# Shaping a nanobody against an Hpt domain

The surface this nanobody covers is built from helices, with exposed phenylalanines, leucines and glycines bordered by many acidic side chains. It belongs to the target, an Hpt domain-containing protein from Alphaproteobacteria. Every structure and binding outcome here is a computer prediction, and none is measured in an experiment.

Target sequence: MIHWQRVTELRGEVGAENFDDVVELFIEEVQEVLARLHDSPALGTLEQDLHFLKGGALSLGFNGFGDLCQAGERQSAAGQAAAVDIDAIIRAFETSRDAFQAGLADRL

Starting nanobody: EVQLVESGGGLVQPGRSLTLSCAASGFTSDFFMMGWYRQAPGKQRELVAAIAESSTKYADSVKGRFTISRDNAKNSIYLQMNSLRPEDTALYYCAALDADNGPFYWGQGTQVTVSS

Predicted starting complex, target first:
């Protein structure tokens, strides 16, 4: 799920001419972090990683993905890091990215 | 609350170098991404360079001349500007996106003037 009001606010904050660059960097960074979490999981840092992803996600209006990151962050903080479903978080990002890209022309 | 303070601007001759610094204060967590933007008189503000934890991005006009770096221990970013040109003259802004679901923050800017 994408919070399109927040996306519009972000575009205004960074300037329309810079928006694509900010989004591109966000997508690259999230993909890099998620690849690391999938390929080389480090349960001792998972809470911090999910907190990082949550903050970026919610700030860019990726609310569905951000909410799953928050849930995983809370699981990790409660000593349940091994129970966090990384694959579900990755799928939520991919779904959100596709919905975001499909919606850009209509919403902006 | 959150403040970004740029420094290092000045007047330099073409072909010389400058290093800009941006220090962040008043926040409770790290930033998701930080970057440098610039605005020349009569022009729109444009991205110069941005840095996240593992990714960087540069405007085509500065690739190979400018380098962004980040010091998480000091919550600071730097912009090394080499081979400066008159076209680089602008007010340079630090900007940041908070990793704690905050808004996008802007500094007040530091002036860079490249002139003989």
């Amino acid at each position: 799920m994408i919070h399109w009001q927040r996306v519009t606010e972000l575009r205004g904050e960074v300037g329309a001419e810079n928006f694509d660059d900010v989004v591109e960097l966000f997508i690259e960074e999230v993909q890099e972090v998620l690849a690391r979490l999938h390929d080389s999981p480090a349960l001792g840092t998972l809470e911090q990683d999910l907190h990082f992803l949550k903050g970026g996600a919610l700030s860019l209006g990726f609310n569905g993905f951000g909410d799953l990151c928050q849930a995983g962050e809370r699981q990790s903080a409660a000593g349940q890091a091994a129970a966090v479903d990384i694959d579900a978080i990755i799928r939520a990002f991919e779904t959100s990215r596709d919905a975001f890209q499909a919606g850009l022309a209509d919403r902006l | 609350e959150v403040q970004l303070v740029e420094s290092g601007g000045g007047l330099v001759q073409p072909g010389r170098s400058l290093t800009l610094s941006c220090a962040a204060s008043g926040f409770t967590s790290d930033f998701f991404m930080m970057g440098w933007y610039r605005q020349a008189p009569g022009k729109q503000r444009e991205l110069v360079a941005a840095i996240a934890e593992s990714s960087t991005k540069y405007a085509d006009s500065v690739k190979g001349r400018f380098t962004i770096s980040r010091d998480n221990a000091k919550n600071s970013i730097y912009l090394q500007m080499n081979s400066l040109r008159p076209e680089d003259t602008a007010l340079y802004y630090c900007a940041a996106l908070d990793a704690d679901n905050g808004p996008f923050y802007w500094g007040q800017g530091t002036q860079v003037t490249v002139s003989s």

Residues are numbered sequentially along each chain, not by an antibody scheme, and CDR1, CDR2 and CDR3 are the nanobody's binding loops. Each design is made from, and compared with, the best one so far: the working design.

Design 1. Q: What does F104L do in CDR3? A: It is expected to enhance affinity, and is carried forward. Phenylalanine lies against target L10, E13 and V14, with a backbone hydrogen bond to E13. Leucine keeps only the packing against E13 and V14, so the contacts do not explain the gain.

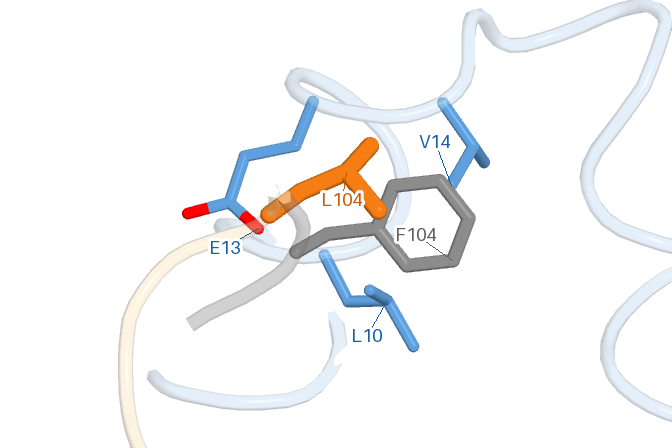
F104L beside target L10, E13 and V14, with the old side chain gray, the new one orange and target residues blue. Here and below, any dashes link polar atoms that lie close in one sampled model; the discussion ignores those that don't recur across predictions.

Design 2. Q: How does F32W in CDR1 fare with A52S in CDR2? A: This is a poorer predicted binder. Tryptophan keeps phenylalanine's contacts with target F26, E29, F52 and G56, reaches V30 and hydrogen-bonds to the F52 backbone. Serine adds a hydrogen bond to target E29. Burying polar groups may cost more than these bonds repay, though either change could be responsible.

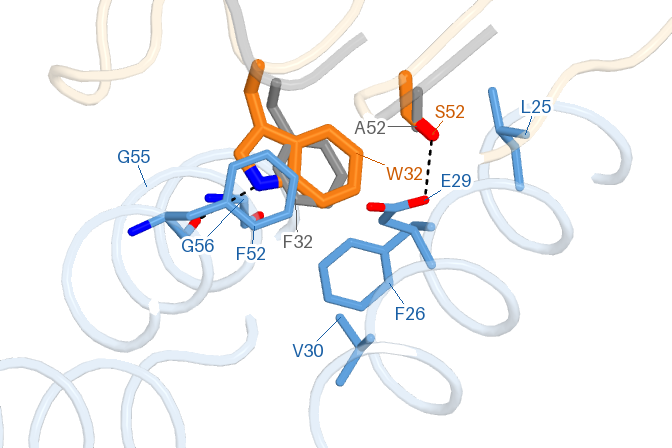
F32W and A52S among target F26, E29, V30, F52 and G56.

Design 3. Q: What about F31L in CDR1 with L104N in CDR3? A: The pair is predicted to destabilize the complex severely. Binder F31 only grazes target F52, while L104 rests on target E13 and V14. Polar asparagine may suit that spot poorly, but the altered nanobody cannot be placed reliably, leaving no new contacts to interpret.

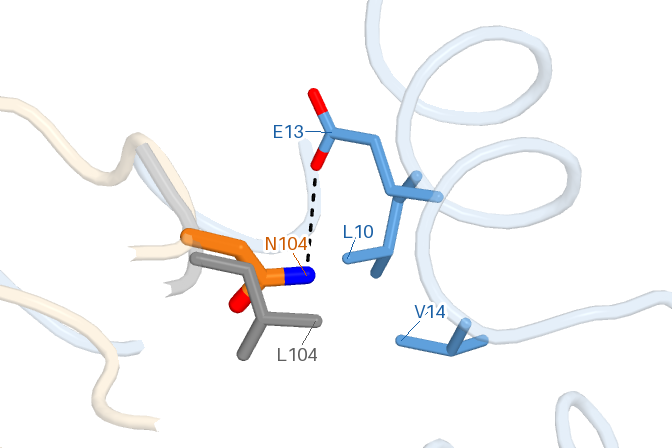
L104N near target L10, E13 and V14.

Design 4. Q: What follows from F32L in CDR1 and A99Q in CDR3? A: They are expected to reduce affinity. Leucine trades target E29 for G55. Glutamine reaches target H51 and F52, where alanine only brushes G55, and contacts shift elsewhere too. Losing the aromatic ring at 32 is a plausible cause, though it is not isolated here.

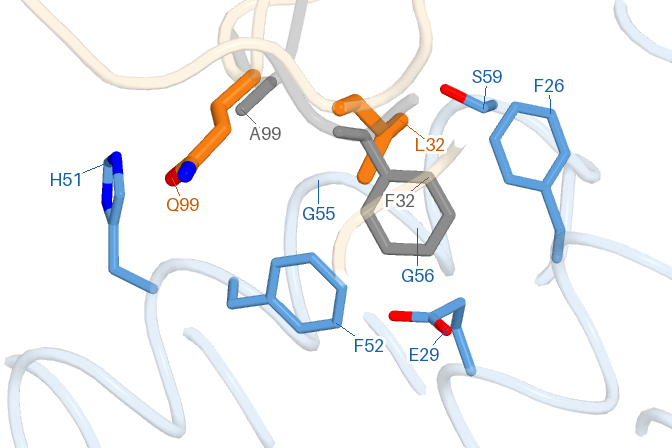
F32L and A99Q with target F26, E29, H51, F52 and G55.

Design 5. Q: How do E53R in CDR2 and P103D in CDR3 compare? A: They give a better predicted binder, which becomes the working design. Glutamate sits near the like charge of target E29. Arginine keeps the backbone bond to E29 and forms a salt bridge with target D49, despite approaching the target's positive R36. Binder position 103 has no lasting contact before or after, so charge matching at 53 is the likelier explanation.

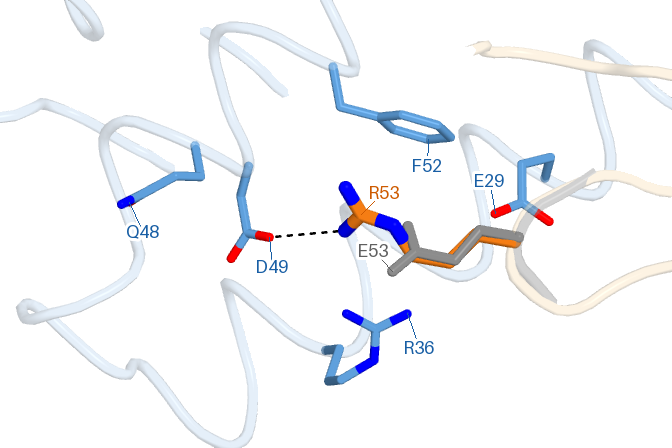
E53R among target E29, R36, D49 and F52.

Design 6. Q: What happens with I51Y in CDR2 and G102W in CDR3? A: Predicted affinity falls sharply. Tyrosine loses isoleucine's faint contact with target L25. Tryptophan covers target F26, G56 and S59, keeping glycine's backbone bond to R6 but losing the one to S59. Other binder residues lose packing, suggesting that one or both bulky rings disturb the fit.

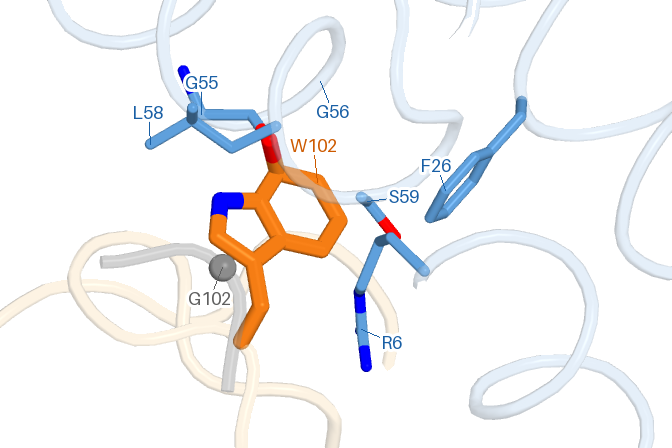
G102W beside target R6, F26, G56 and S59.

Design 7. Q: And F32W again, now with S54K in CDR2? A: This is a far poorer predicted binder. Tryptophan leaves target E29 and V30 for G55, S59 and L60. Lysine forfeits serine's hydrogen bonds to target E29, and binder R53 loses its backbone bond there too. An opposite charge apparently cannot ensure a good fit to E29.

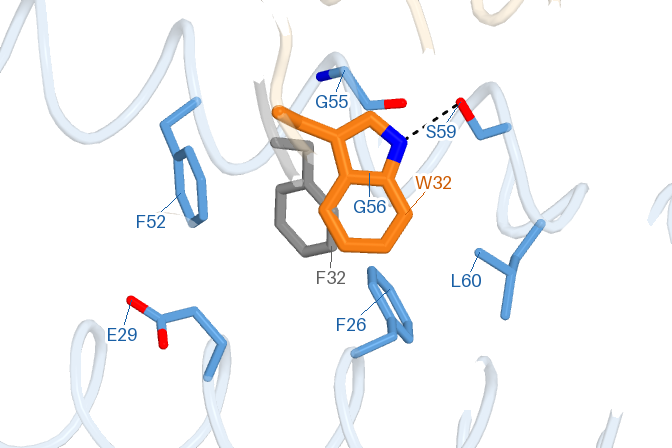
F32W with target F26, E29, F52, G55, S59 and L60.

Design 8. Q: What does the reversal L104F do in CDR3? A: It is expected to reduce affinity. Phenylalanine touches target V14 as well as E13, while leucine now touches only E13. As in design 1, the side chain with more contacts fares worse, for reasons the contacts do not reveal.

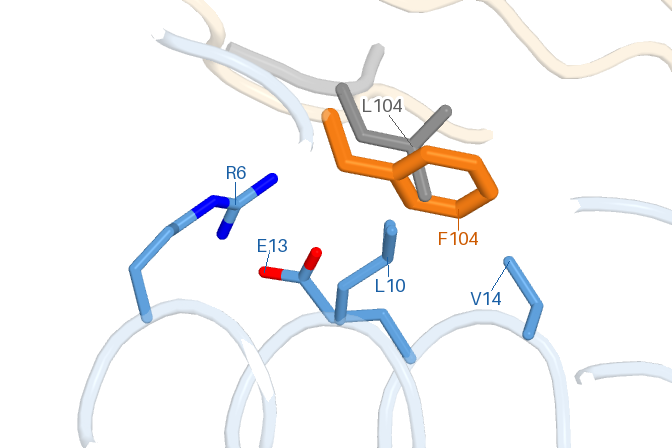
L104F near target R6, L10, E13 and V14.

Design 9. Q: How does F32L behave alone? A: It is predicted to destabilize the complex greatly. Leucine keeps target F52 and G56 and gains G55, but gives up F26, E29 and V30. Binder R53 and S55 also lose backbone bonds to target E29. The phenyl ring seems to fill the space between the target's aromatic residues, helping CDR2 stay seated.

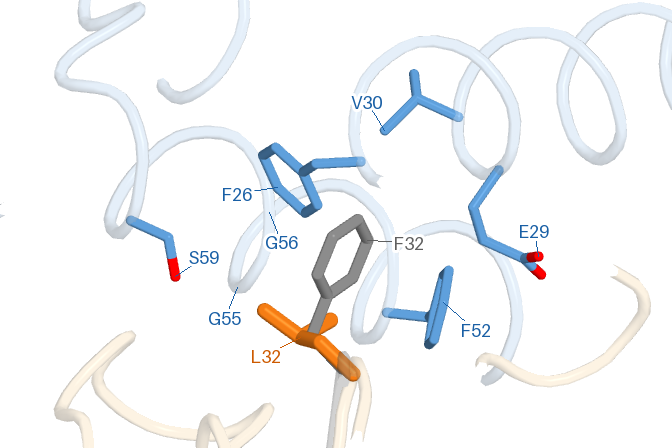
F32L among target F26, E29, V30, F52 and G56.

Design 10. Q: What comes of S55T in CDR2 with A99V in CDR3? A: The pair is predicted to stabilize the complex, and both changes are kept. Threonine preserves serine's packing against target E28 and its hydrogen bonds to E29. Valine settles against target H51, F52 and G55, a patch alanine hardly reaches, and probably buries more nonpolar surface.

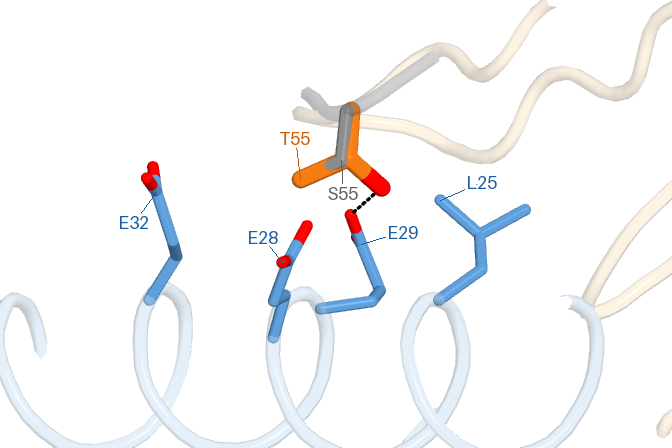
S55T beside target L25, E28, E29 and E32.

Design 11. Q: What if R53E in CDR2 accompanies V99I in CDR3? A: Affinity is expected to drop. Glutamate gives up the salt bridge to target D49 and again sits near the negative E29, while isoleucine loses valine's contact with target G55. This fits the charge argument from design 5, although both changes may contribute.

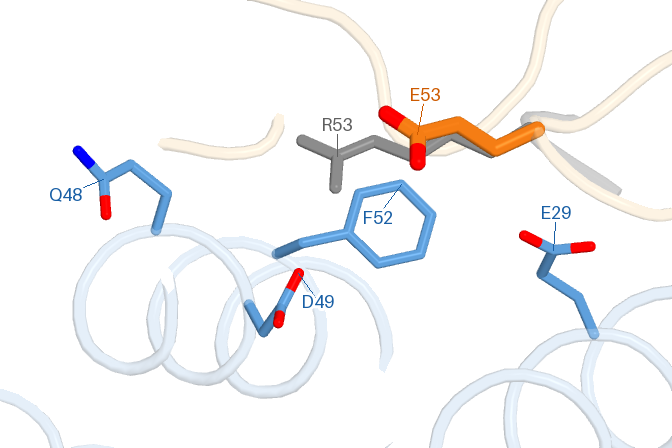
R53E with target E29, Q48, D49 and F52.

Design 12. Q: How does F32L fare alongside T56Y in CDR2? A: The result is a much poorer predicted binder. Leucine loses target E29 and V30, and binder R53 loses its backbone bond to E29. Tyrosine, like threonine, only skims target L25. Given design 9, F32L could account for the decline.

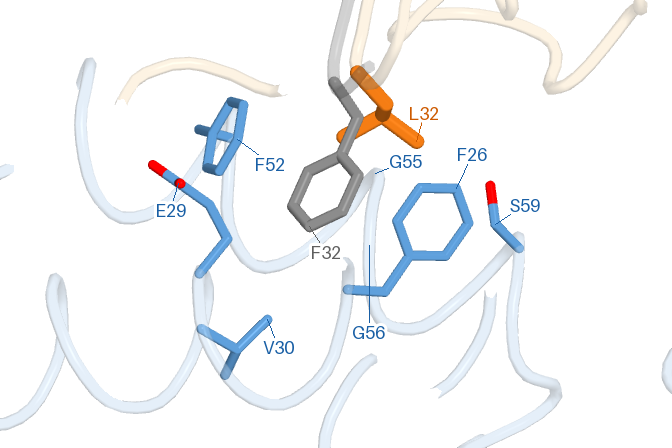
F32L near target F26, E29, V30, F52 and G56.

Design 13. Q: What is the effect of L104P in CDR3? A: It is expected to reduce affinity substantially. Proline still meets target E13, but binder L97 parts from target S59. Proline restricts the backbone and lacks an amide hydrogen, so it may distort the loop.

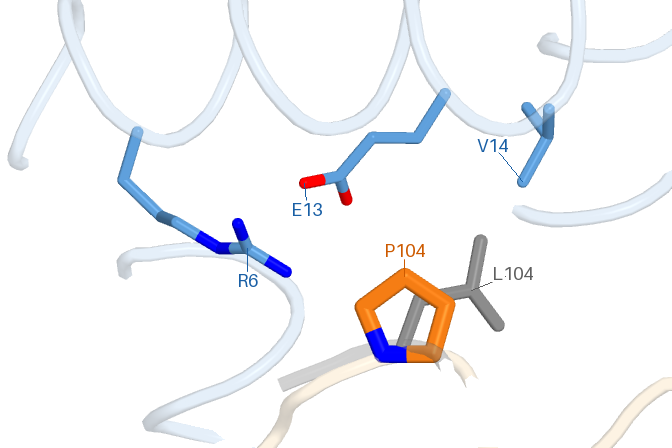
L104P beside target R6, E13 and V14.

Design 14. Q: What does the reversal T55S do in CDR2? A: Predicted affinity is essentially unchanged, and threonine stays. Serine holds the same contacts with target E28 and E29 and adds a hydrogen bond to E32. Threonine's methyl group thus appears dispensable, pointing to A99V as the source of the gain in design 10.

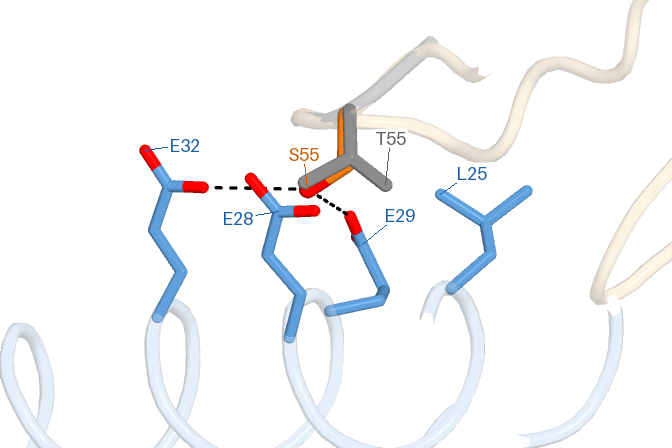
T55S with target L25, E28, E29 and E32.

Design 15. Q: What about D30G in CDR1 with N101T and G102Q in CDR3? A: Together they are expected to enhance affinity, and they join the working design. Glutamine keeps the backbone bond to target R6 and adds packing against L58 and S59, though binder V99 loses target G55. Neither G30 nor T101 of the binder makes a lasting contact. The new packing may explain the gain, but no change is tested alone.

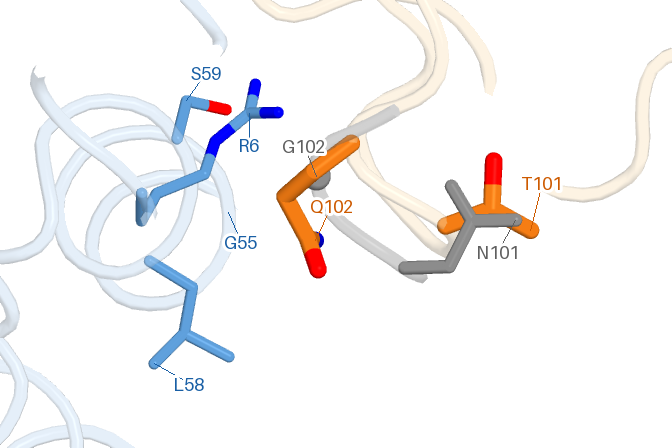
G102Q and N101T near target R6, G55, L58 and S59.

Design 16. Q: How do A52Y and R53W fare in CDR2? A: They are predicted to destabilize the complex strongly. Tyrosine adds target L25 to alanine's contact with E29. Tryptophan lies against target V33, D49 and F52 but cannot form arginine's salt bridge. Binder M33 and L97 both lose target F26, so crowding may compound the loss of charge.

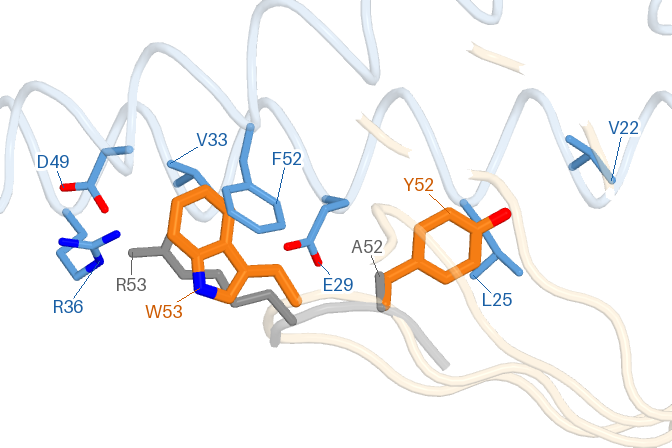
A52Y and R53W among target L25, E29, V33, D49 and F52.

The best overall is design 15, a far better predicted binder than the start, with a confidently modelled interface. It carries D30G, E53R, S55T, A99V, N101T, G102Q, P103D and F104L.

Final nanobody: EVQLVESGGGLVQPGRSLTLSCAASGFTSGFFMMGWYRQAPGKQRELVAAIARSTTKYADSVKGRFTISRDNAKNSIYLQMNSLRPEDTALYYCAALDVDTQDLYWGQGTQVTVSS

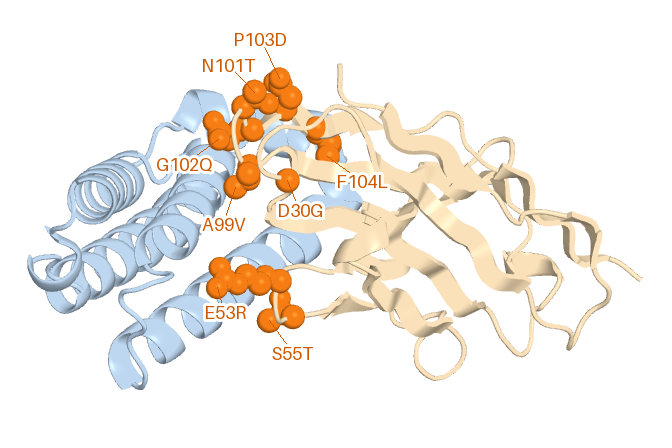
The final complex, with the target pale blue, the binder pale orange and side chains that differ from the start as orange spheres.

For this target, the predictions favor phenylalanine at binder position 32, set against target F26 and F52, with binder M33 and L97 also covering F26. In CDR2 they favor arginine at 53 to pair with target D49, alanine at 52, and small hydroxyl side chains at 54 and 55 to hydrogen-bond with target E29. In CDR3 they favor valine at 99 and leucine at 104, with glutamine at 102 supported only as part of a group.

The clearest things to avoid are leucine at 32 and proline or phenylalanine at 104. Combined changes also argue against tryptophan at 32, glutamate at 53, lysine at 54, and bulky aromatics at 51 to 53 or 102. Added contacts alone do not ensure better predicted binding, especially when the hold on target F26 or E29 is disturbed.